The target was a sulfate transporter from Geomonas, possibly just one domain of it: MDELTIESWQDPAAPGALGMKLTGSVTIAQAAGLKDELVAALGKGKDLKLDVSQVSEIDLTGLQLLEATHRSATLAGKLFCLEIGGNRAYLDTVEAAGFRRHMGCKHDTKNTCIWVGGDY

The starting binder was a nanobody, numbered sequentially along its chain: QVQLVESGGGLVQAGGSLTLSCVASGRTDSIYWMGWFRQAPGKEREFVAAIRMGRRYMNYADSVKGRFTISRDDAKNTVYLQMNSLKPEETAVYYCAADLEREILWSADDVDYWGQGTQVTVSS

The predicted pose of the binder on its target:
């Protein structure tokens, strides 16, 4: 059975920020649960630092959730940052699905577009 | 009507380890989050850790990151707090907490049911 573990902490460098670490699968089976946690964090006014370095599998639904979260954070004036850690499963899927960007999003006023960069 | 019973408190030397247990009974099917708060003498109750019932979703205070691990045994309606590398400032009464709301258990104001508490004393 594919599983997702979520561990979260308040970022000591930024008390208004939440650190979240994902381990395991981020697919359609996990999407609703993860969405609830991300929405709760943004609803409490937290910047988000999401560590995906231990994600073993991500599908299109997972990528779409990250994109939606990024949009919501941007509209709320909050940061949404990813820590990828060279995760090939993640980077390969981003590239294959066409989510990679060479420039920031046009609505990214804080230069936080999560699809720019990465070591593909 | 939920009852929470803590166990596992005691005296431990700094750098040592201790496991707390909390057994829930009553209408446990309504619990979304279980977790732990602690209260040192002269201080307010502070959040330590919480786990989503039925999921592997855990929230920790930054001060315990990497040292404490919350887990559960769903068959026993029991939540555990494994505390490693304990520090003297972690001396406190530890309270089990249950929350019936879907939002992340974050502060004492979110708690619907409290246990009686178990004393943890960390000697230097």
């Amino acid at each position: 059975m594919d599983e997702l573990t979520i561990e979260s902490w308040q970022d000591p460098a930024a008390p208004g920020a939440l650190g979240m670490k994902l381990t395991g699968s981020v697919t359609i089976a996990q999407a609703a649960g993860l969405k609830d946690e991300l929405v709760a964090a943004l609803g409490k006014g937290k910047d988000l630092k999401l560590d995906v370095s231990q994600v073993s599998e991500i599908d299109l639904t997972g990528l779409q959730l990250l994109e939606a979260t990024h949009r919501s954070a941007t509209l709320a004036g909050k940061l949404f940052c990813l820590e990828i850690g060279g995760n090939r499963a993640y980077l390969d899927t981003v590239e294959a699905a066409g989510f990679r960007r060479h420039m920031g999003c046009k609505h990214d006023t804080k230069n936080t577009c999560i699809w720019v960069g990465g070591d593909y | 009507q939920v009852q929470l019973v803590e166990s596992g408190g005691g005296l431990v030397q700094a750098g040592g380890s201790l496991t707390l247990s909390c057994v829930a009974s009553g209408r446990t099917d309504s619990i979304y989050w279980m977790g732990w708060f602690r209260q040192a003498p002269g201080k307010e109750r502070e959040f330590v850790a919480a786990i989503r019932m039925g999921r592997r979703y855990m929230n920790y205070a930054d001060s315990v990151k990497g040292r404490f691990t919350i887990s559960r045994d769903d068959a026993k309606n029991t939540v555990y707090l494994q505390m490693n590398s304990l520090k003297p400032e972690e001396t406190a009464v530890y309270y089990c907490a249950a929350d019936l709301e879907r939002e992340i258990l974050w502060s004492a104001d979110d708690v619907d049911y409290w246990g009686q508490g178990t004393q943890v004393t960390v000697s230097s």

All structures here were computed, and the effect of each swap was inferred from a prediction of the interface rather than measured.

The first mutant, M58S in CDR2, was predicted to bind far worse than the starting sequence. The binder's M58 had formed backbone-to-backbone hydrogen bonds with I6 and S8 on a strand of the target, and with serine the model could no longer place the binder reliably. Serine has the same backbone groups, so those bonds alone did not explain the loss. The longer methionine side chain may have helped hold this stretch in a shape suited to pairing.

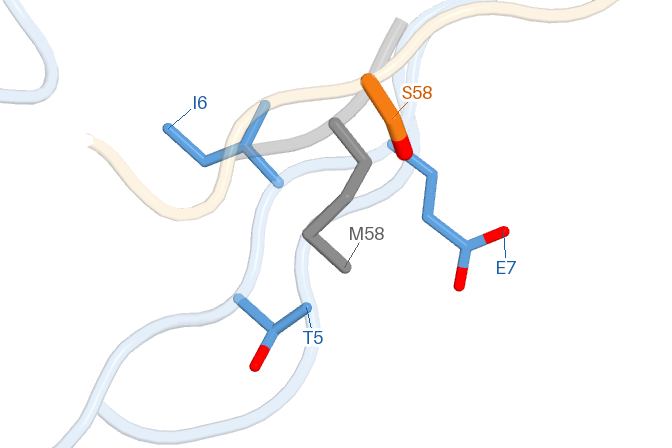
M58S near target T5, I6 and E7, with the old side chain gray, the new one orange and the target's residues blue. Here and below, any dashes link polar atoms that lie close in one sampled model; some don't hold up in repeat predictions, and the text doesn't count them.

The CDR2 pair Y57V and M58T was strongly disfavored by the calculation. The binder's Y57 had rested against both the target's strand, at I6, and its helix, at G33 and E37. With that ring and the neighboring methionine both shortened, no dependable binding arrangement emerged. Valine and threonine generally suit strands, but that tendency was not enough here, and the loss could not be assigned to either swap.

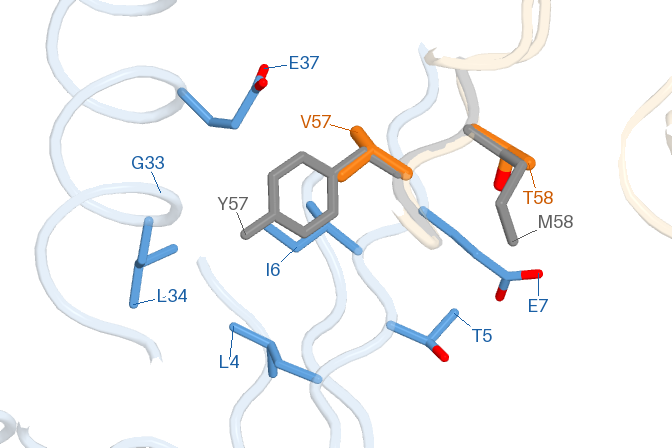
Y57V and M58T near target I6, E7, G33 and E37.

With R56D and Y57R, the nanobody was expected to be a stronger binder, and this mutant became the parent sequence. The new R57 lost tyrosine's contact with the target's G33 but still lay against I6 and E37, adding a hydrogen bond to S8 and a salt bridge to E37. The binder's M58 also gained contact with the target's E7.

At binder position 56, aspartate kept the backbone pairing with the target's I6 and the contact with T5. However, it gave up a hydrogen bond to T5 and replaced a salt bridge to E3 with a close approach of like charges. R57 therefore looked the likelier source of the gain, although the swaps were made together.

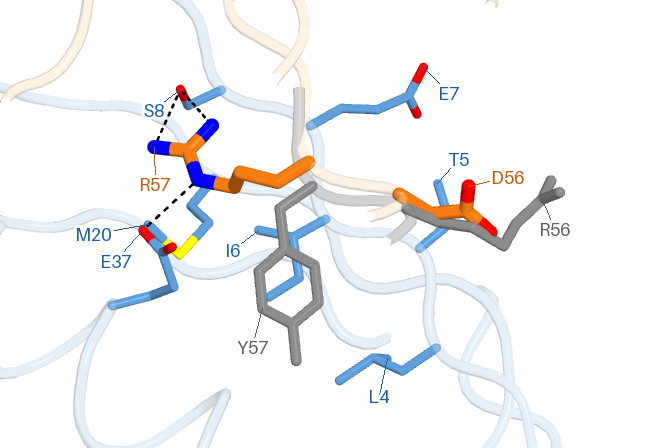
Y57R and R56D near target T5, I6, S8 and E37.

For R57F, the predicted effect was strongly negative, and the binder's position on the target became uncertain. Phenylalanine offers a broad nonpolar face, but it can neither donate a hydrogen bond to the target's S8 nor pair with the charge of E37. The similar tyrosine had been accommodated in the starting sequence, though it carried a hydroxyl and had a different neighbor at binder position 56.

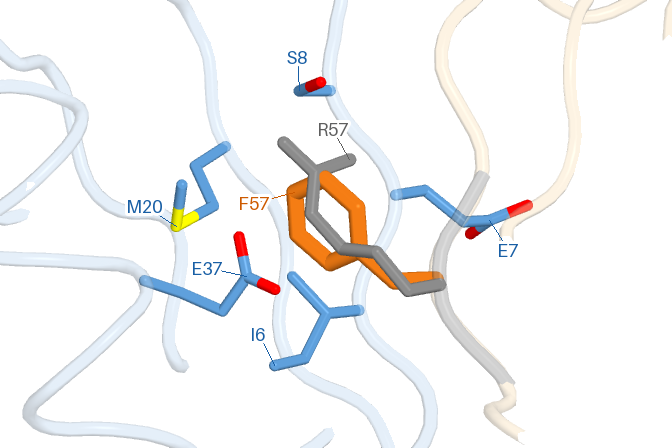
R57F, laid onto the parent's pose, near target I6, S8 and E37.

R57V was predicted to bind worse than the parent sequence. Valine still touched the target's I6 and E37, but the hydrogen bond to S8 and the salt bridge were gone. A new backbone hydrogen bond between the binder's D62 and the target's Q10 did not make up the difference. Nonpolar contact apparently supplied only part of what arginine contributed.

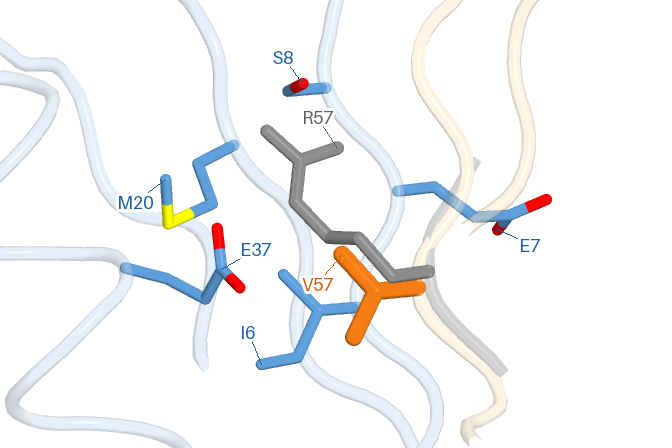
R57V near target I6, S8 and E37.

The next mutant combined R57N and N59W in CDR2 with E103A in CDR3, and the calculation disfavored it heavily. No trustworthy model of the complex resulted. Asparagine at binder position 57 lacked arginine's reach and charge, while tryptophan put a bulky ring where N59 had hydrogen bonded to the target's S8. The binder's E103 had only grazed the target's K44, which made the CDR2 swaps the more plausible causes, though none was isolated.

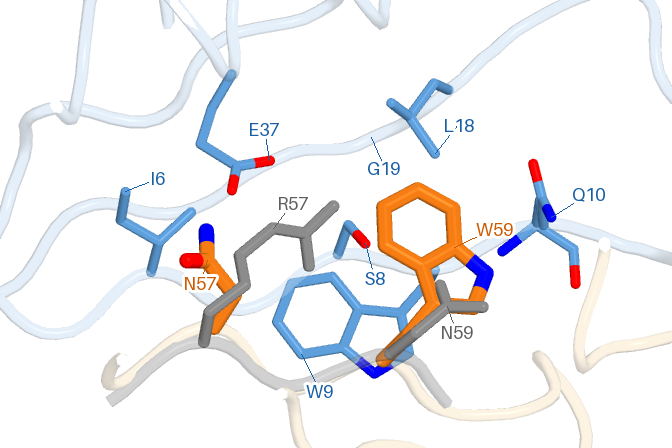
R57N and N59W, laid onto the parent's pose, near target I6, S8, Q10 and E37.

R57S was expected to give a weaker binder. Serine made a hydrogen bond to the target's E37, but lost the salt bridge and the contacts with I6 and S8. It thus complemented valine: each small residue preserved a different part of arginine's role, and neither matched it.

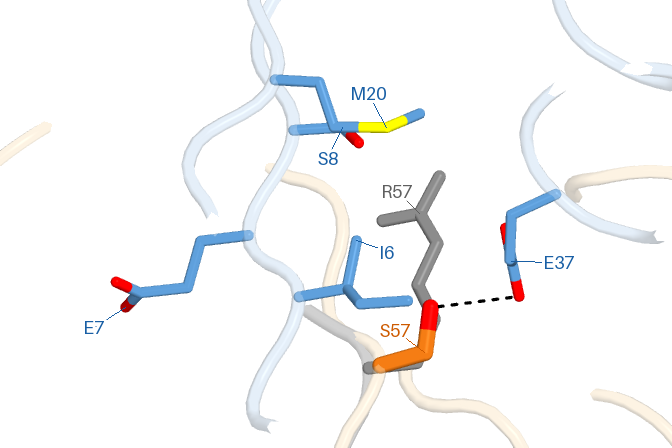
R57S near target I6, S8 and E37.

The R57K mutant was predicted to bind much worse, with no orientation on the target that the model could trust. Lysine kept the positive charge, so charge alone was not sufficient. Arginine's flat guanidinium group can donate hydrogen bonds in several directions, which may have let it serve the target's S8 and E37 together. Why lysine fared worse than valine or serine was not apparent from the contacts.

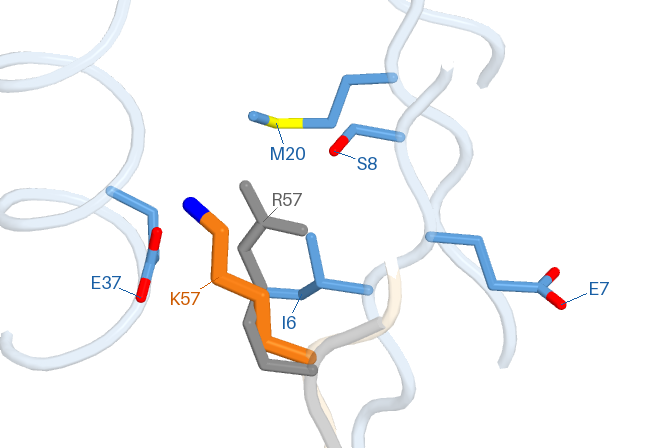
R57K, laid onto the parent's pose, near target I6, S8 and E37.

Together, the CDR2 swaps R52Y, R55K and D56Y had a large negative predicted effect. In the parent sequence, R52 and R55 both formed salt bridges with the target's E37, while D56 lay against T5 and paired with the backbone of I6. The mutant could not be docked with any certainty. Disturbing the arginines around E37 was a plausible cause, but so was adding a large ring beside the target's strand.

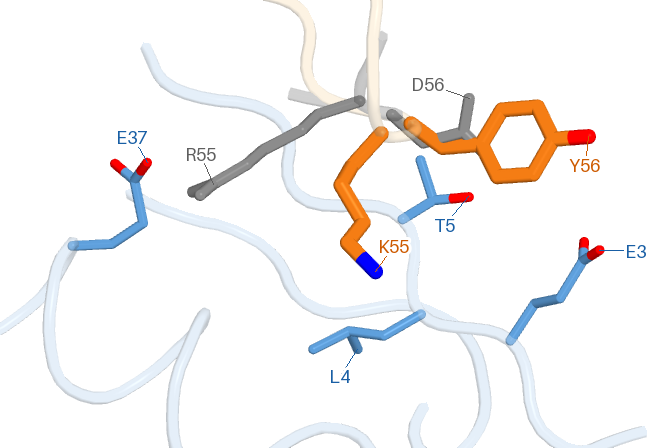
D56Y and R55K near target E3, T5 and E37.

N59K, also in CDR2, was sharply disfavored by the calculation. The short amide of the binder's N59 had hydrogen bonded to the target's S8, and with lysine the predicted complex became unreliable. A long, charged side chain may have been unable to make that close-range bond, or may have been costly to bury beside the strand.

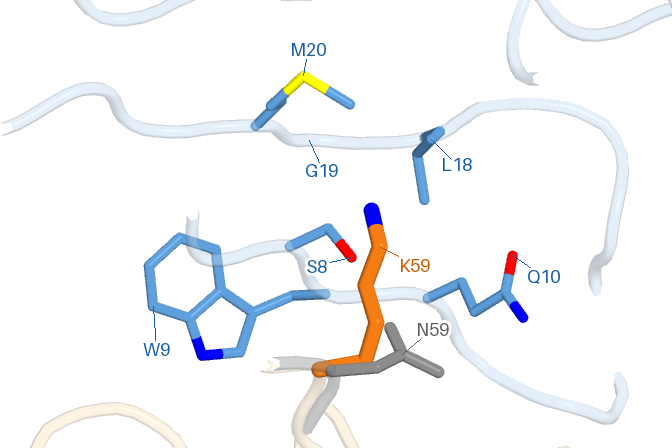
N59K, laid onto the parent's pose, near target S8, Q10 and L18.

The CDR3 mutant W106D was predicted to bind better and was carried forward as the parent sequence. Tryptophan had leaned on the target's Q10, whereas aspartate made only glancing contact with Q10 and K46. Such sparse contacts did not account for the gain. One possibility was that a small acidic group suited the surroundings of the target's K44 and K46 better than a large ring did.

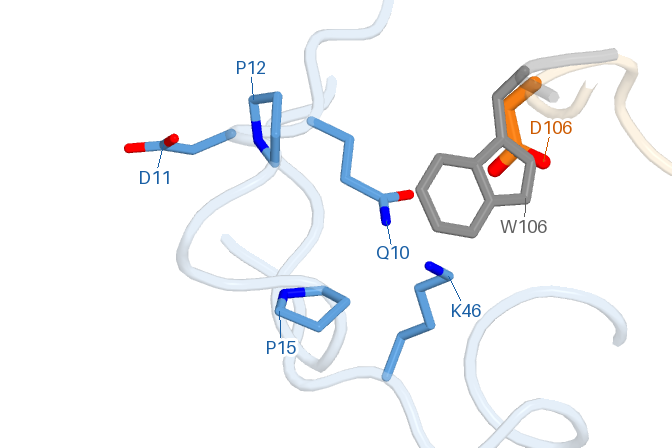
W106D near target Q10, D11 and K46.

A mutant carrying R57G, E103S and D106E was expected to be a far weaker binder. Glycine removed the side chain that had linked the target's I6, S8 and E37, and made the CDR2 backbone more flexible. In CDR3, serine replaced a glutamate lying against the target's K44, and the acid at position 106 grew longer. The model found no convincing placement. The earlier single swaps made the loss of R57 a likely contributor, leaving the CDR3 changes unjudged.

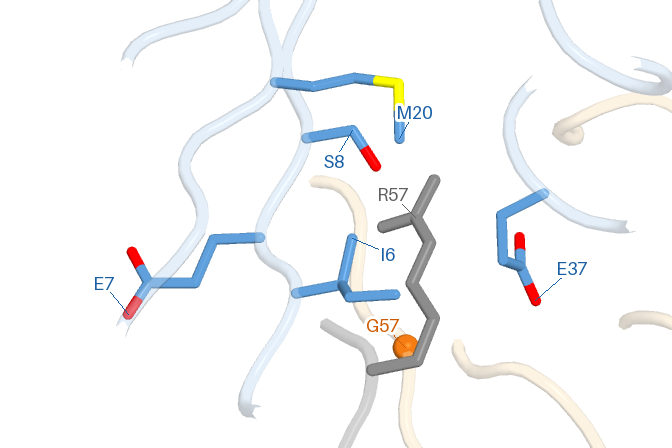
R57G near target I6, S8 and E37.

M34I in CDR1, with E101R and I104F in CDR3, was favored by the calculation, and this mutant became the parent sequence. The binder's I104 had only brushed the target's S8. Phenylalanine instead settled against the target's L18 and the helix residues A40, A41 and K44, and added a hydrogen bond to K44 involving the backbone. Leucine, alanines and the hydrocarbon stem of a lysine make a suitable nonpolar bed for a ring.

Binder position 34 had no consistent target contact before or after, and R101 brought a positive charge close to the target's K44. The binder's D62 also came to rest against the target's D11. F104 offered the clearest explanation, although this mutant could not separate the swaps.

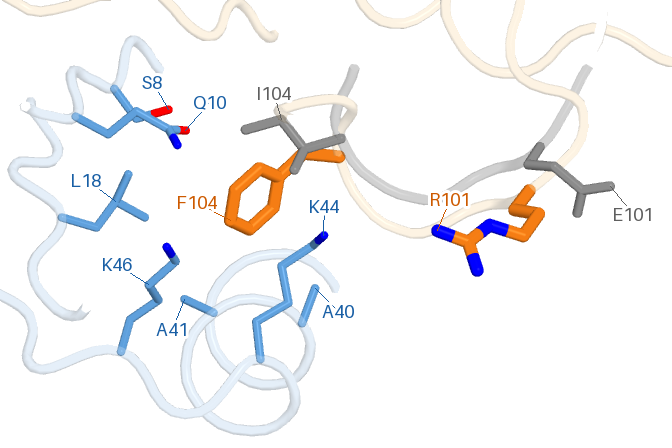
I104F and E101R near target L18, A40, A41 and K44.

F104G had a negative predicted effect. Glycine retained the backbone hydrogen bond with the target's K44 but lost the ring's contacts with L18, A40, A41 and K44. Elsewhere, the binder's D56 again came near the like charge of the target's E3. Because only one residue changed, this result supported a contribution from the F104 side chain itself.

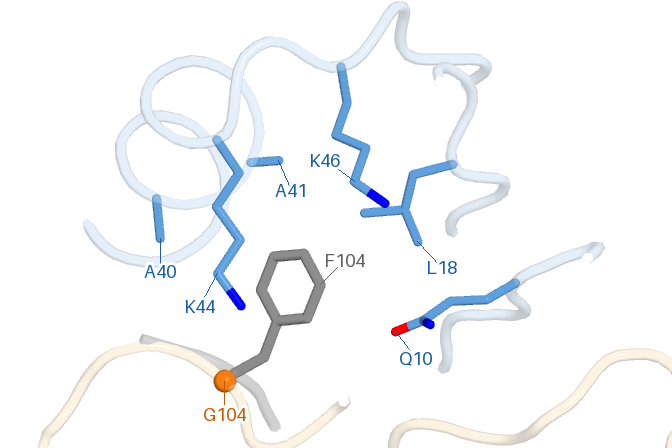
F104G near target L18, A40, A41 and K44.

With D106Y, the nanobody was predicted to bind far worse. In the current parent sequence, D106 hydrogen bonded to the target's Q10 and formed salt bridges with K44 and K46. Tyrosine kept only a surface contact with Q10. The binder's F104 also lost its contact with the target's A40 and its hydrogen bond to K44, suggesting that D106 helped seat the nearby ring. As with tryptophan, an aromatic residue at position 106 fared worse than aspartate.

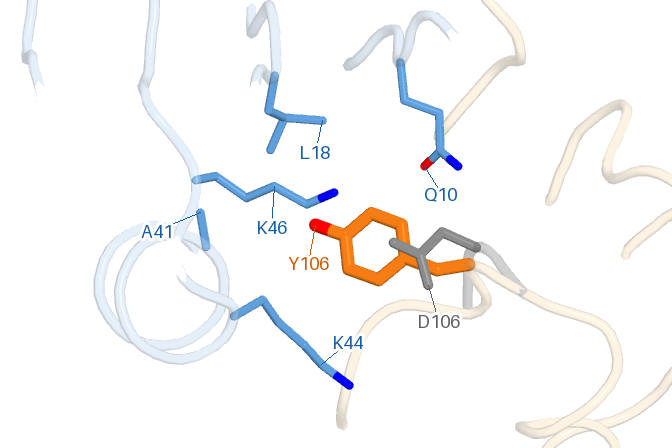
D106Y near target Q10, K44 and K46.

The calculation strongly disfavored the combination of M58T, F104L and D109S, which yielded no reliable complex. The binder's M58 had been pairing with the target's I6 and S8 while lying against E7, and leucine may have covered the target's L18 and helix less fully than F104. The binder's D109 had made no lasting target contact. With both CDR2 and CDR3 altered, the result could not show whether leucine alone would be tolerated.

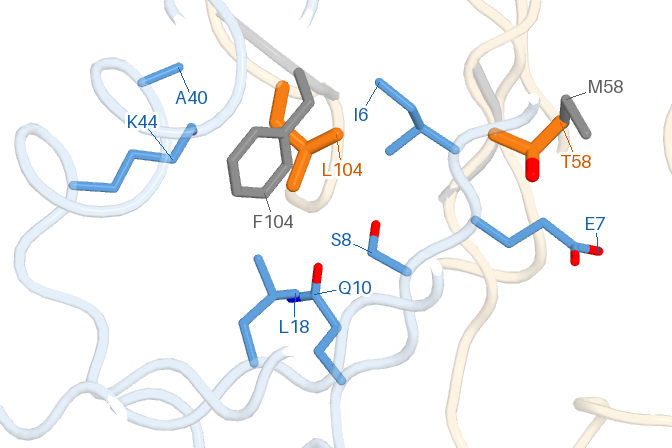
F104L and M58T, laid onto the parent's pose, near target E7, S8, L18 and A40.

M58T paired with A108V was expected to make a much weaker binder, and its placement was again uncertain. A108, in CDR3, had no persistent contact with the target, whereas M58 sat in the middle of the strand pairing. Every mutant that replaced this methionine fared very poorly, which pointed toward M58T. Threonine was never tried alone, however, and A108V might have altered the shape of its loop.

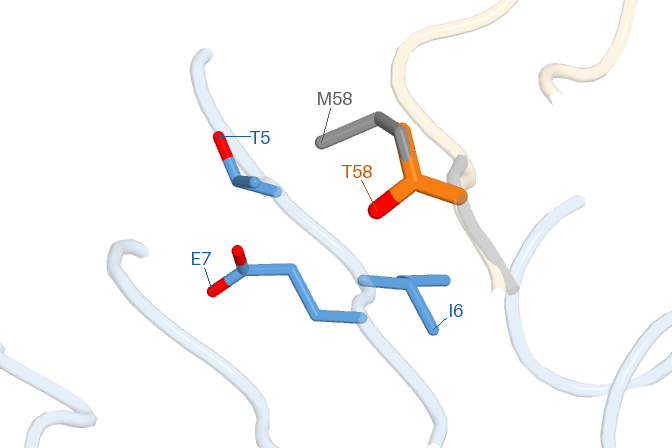
M58T, laid onto the parent's pose, near target T5, I6 and E7.

The best design overall carried M34I, R56D, Y57R, E101R, I104F and W106D. It was predicted to bind far better than the starting nanobody, with a confidently modelled interface.

Its sequence was: QVQLVESGGGLVQAGGSLTLSCVASGRTDSIYWIGWFRQAPGKEREFVAAIRMGRDRMNYADSVKGRFTISRDDAKNTVYLQMNSLKPEETAVYYCAADLRREFLDSADDVDYWGQGTQVTVSS

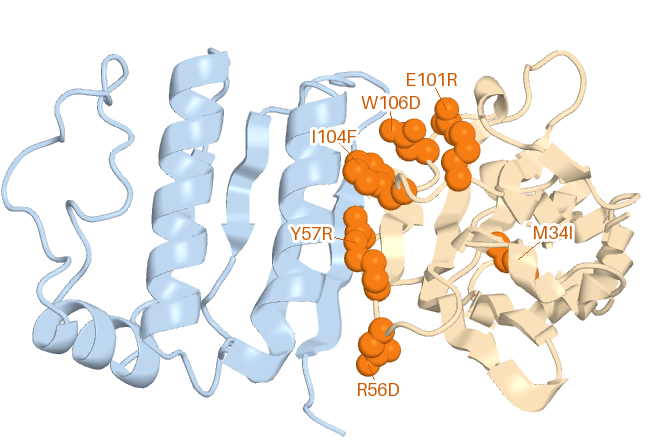
The whole final complex, with the target pale blue, the binder pale orange and the side chains that differ from the start as orange spheres.

Overall, the predictions favored a binder that paired its backbone with the target's strand at I6, S8 and Q10, using positions 56, 58, 60 and 62, while its Y60 and K65 lay against the target's W9. Within that stretch they favored methionine at 58 and the short, polar asparagine at 59, which in the best design bonded to the target's S8 and Q10. Arginine was preferred at binder position 57, where it joined the strand to E37 on the target's helix. The binder's R52 and R55 added salt bridges to the target's E37 and D36, respectively, though neither was tested alone.

In CDR3, the predictions favored a large nonpolar side chain, phenylalanine, at 104 against the target's L18, A40, A41 and K44, and a short acid at 106 facing its Q10, K44 and K46. They argued against serine and probably threonine at binder position 58, lysine at 59, replacing R57 even with lysine, removing the ring at 104 and placing a ring at 106. The binder's I34, D56 and R101 arrived alongside other swaps, so their individual value remained unknown.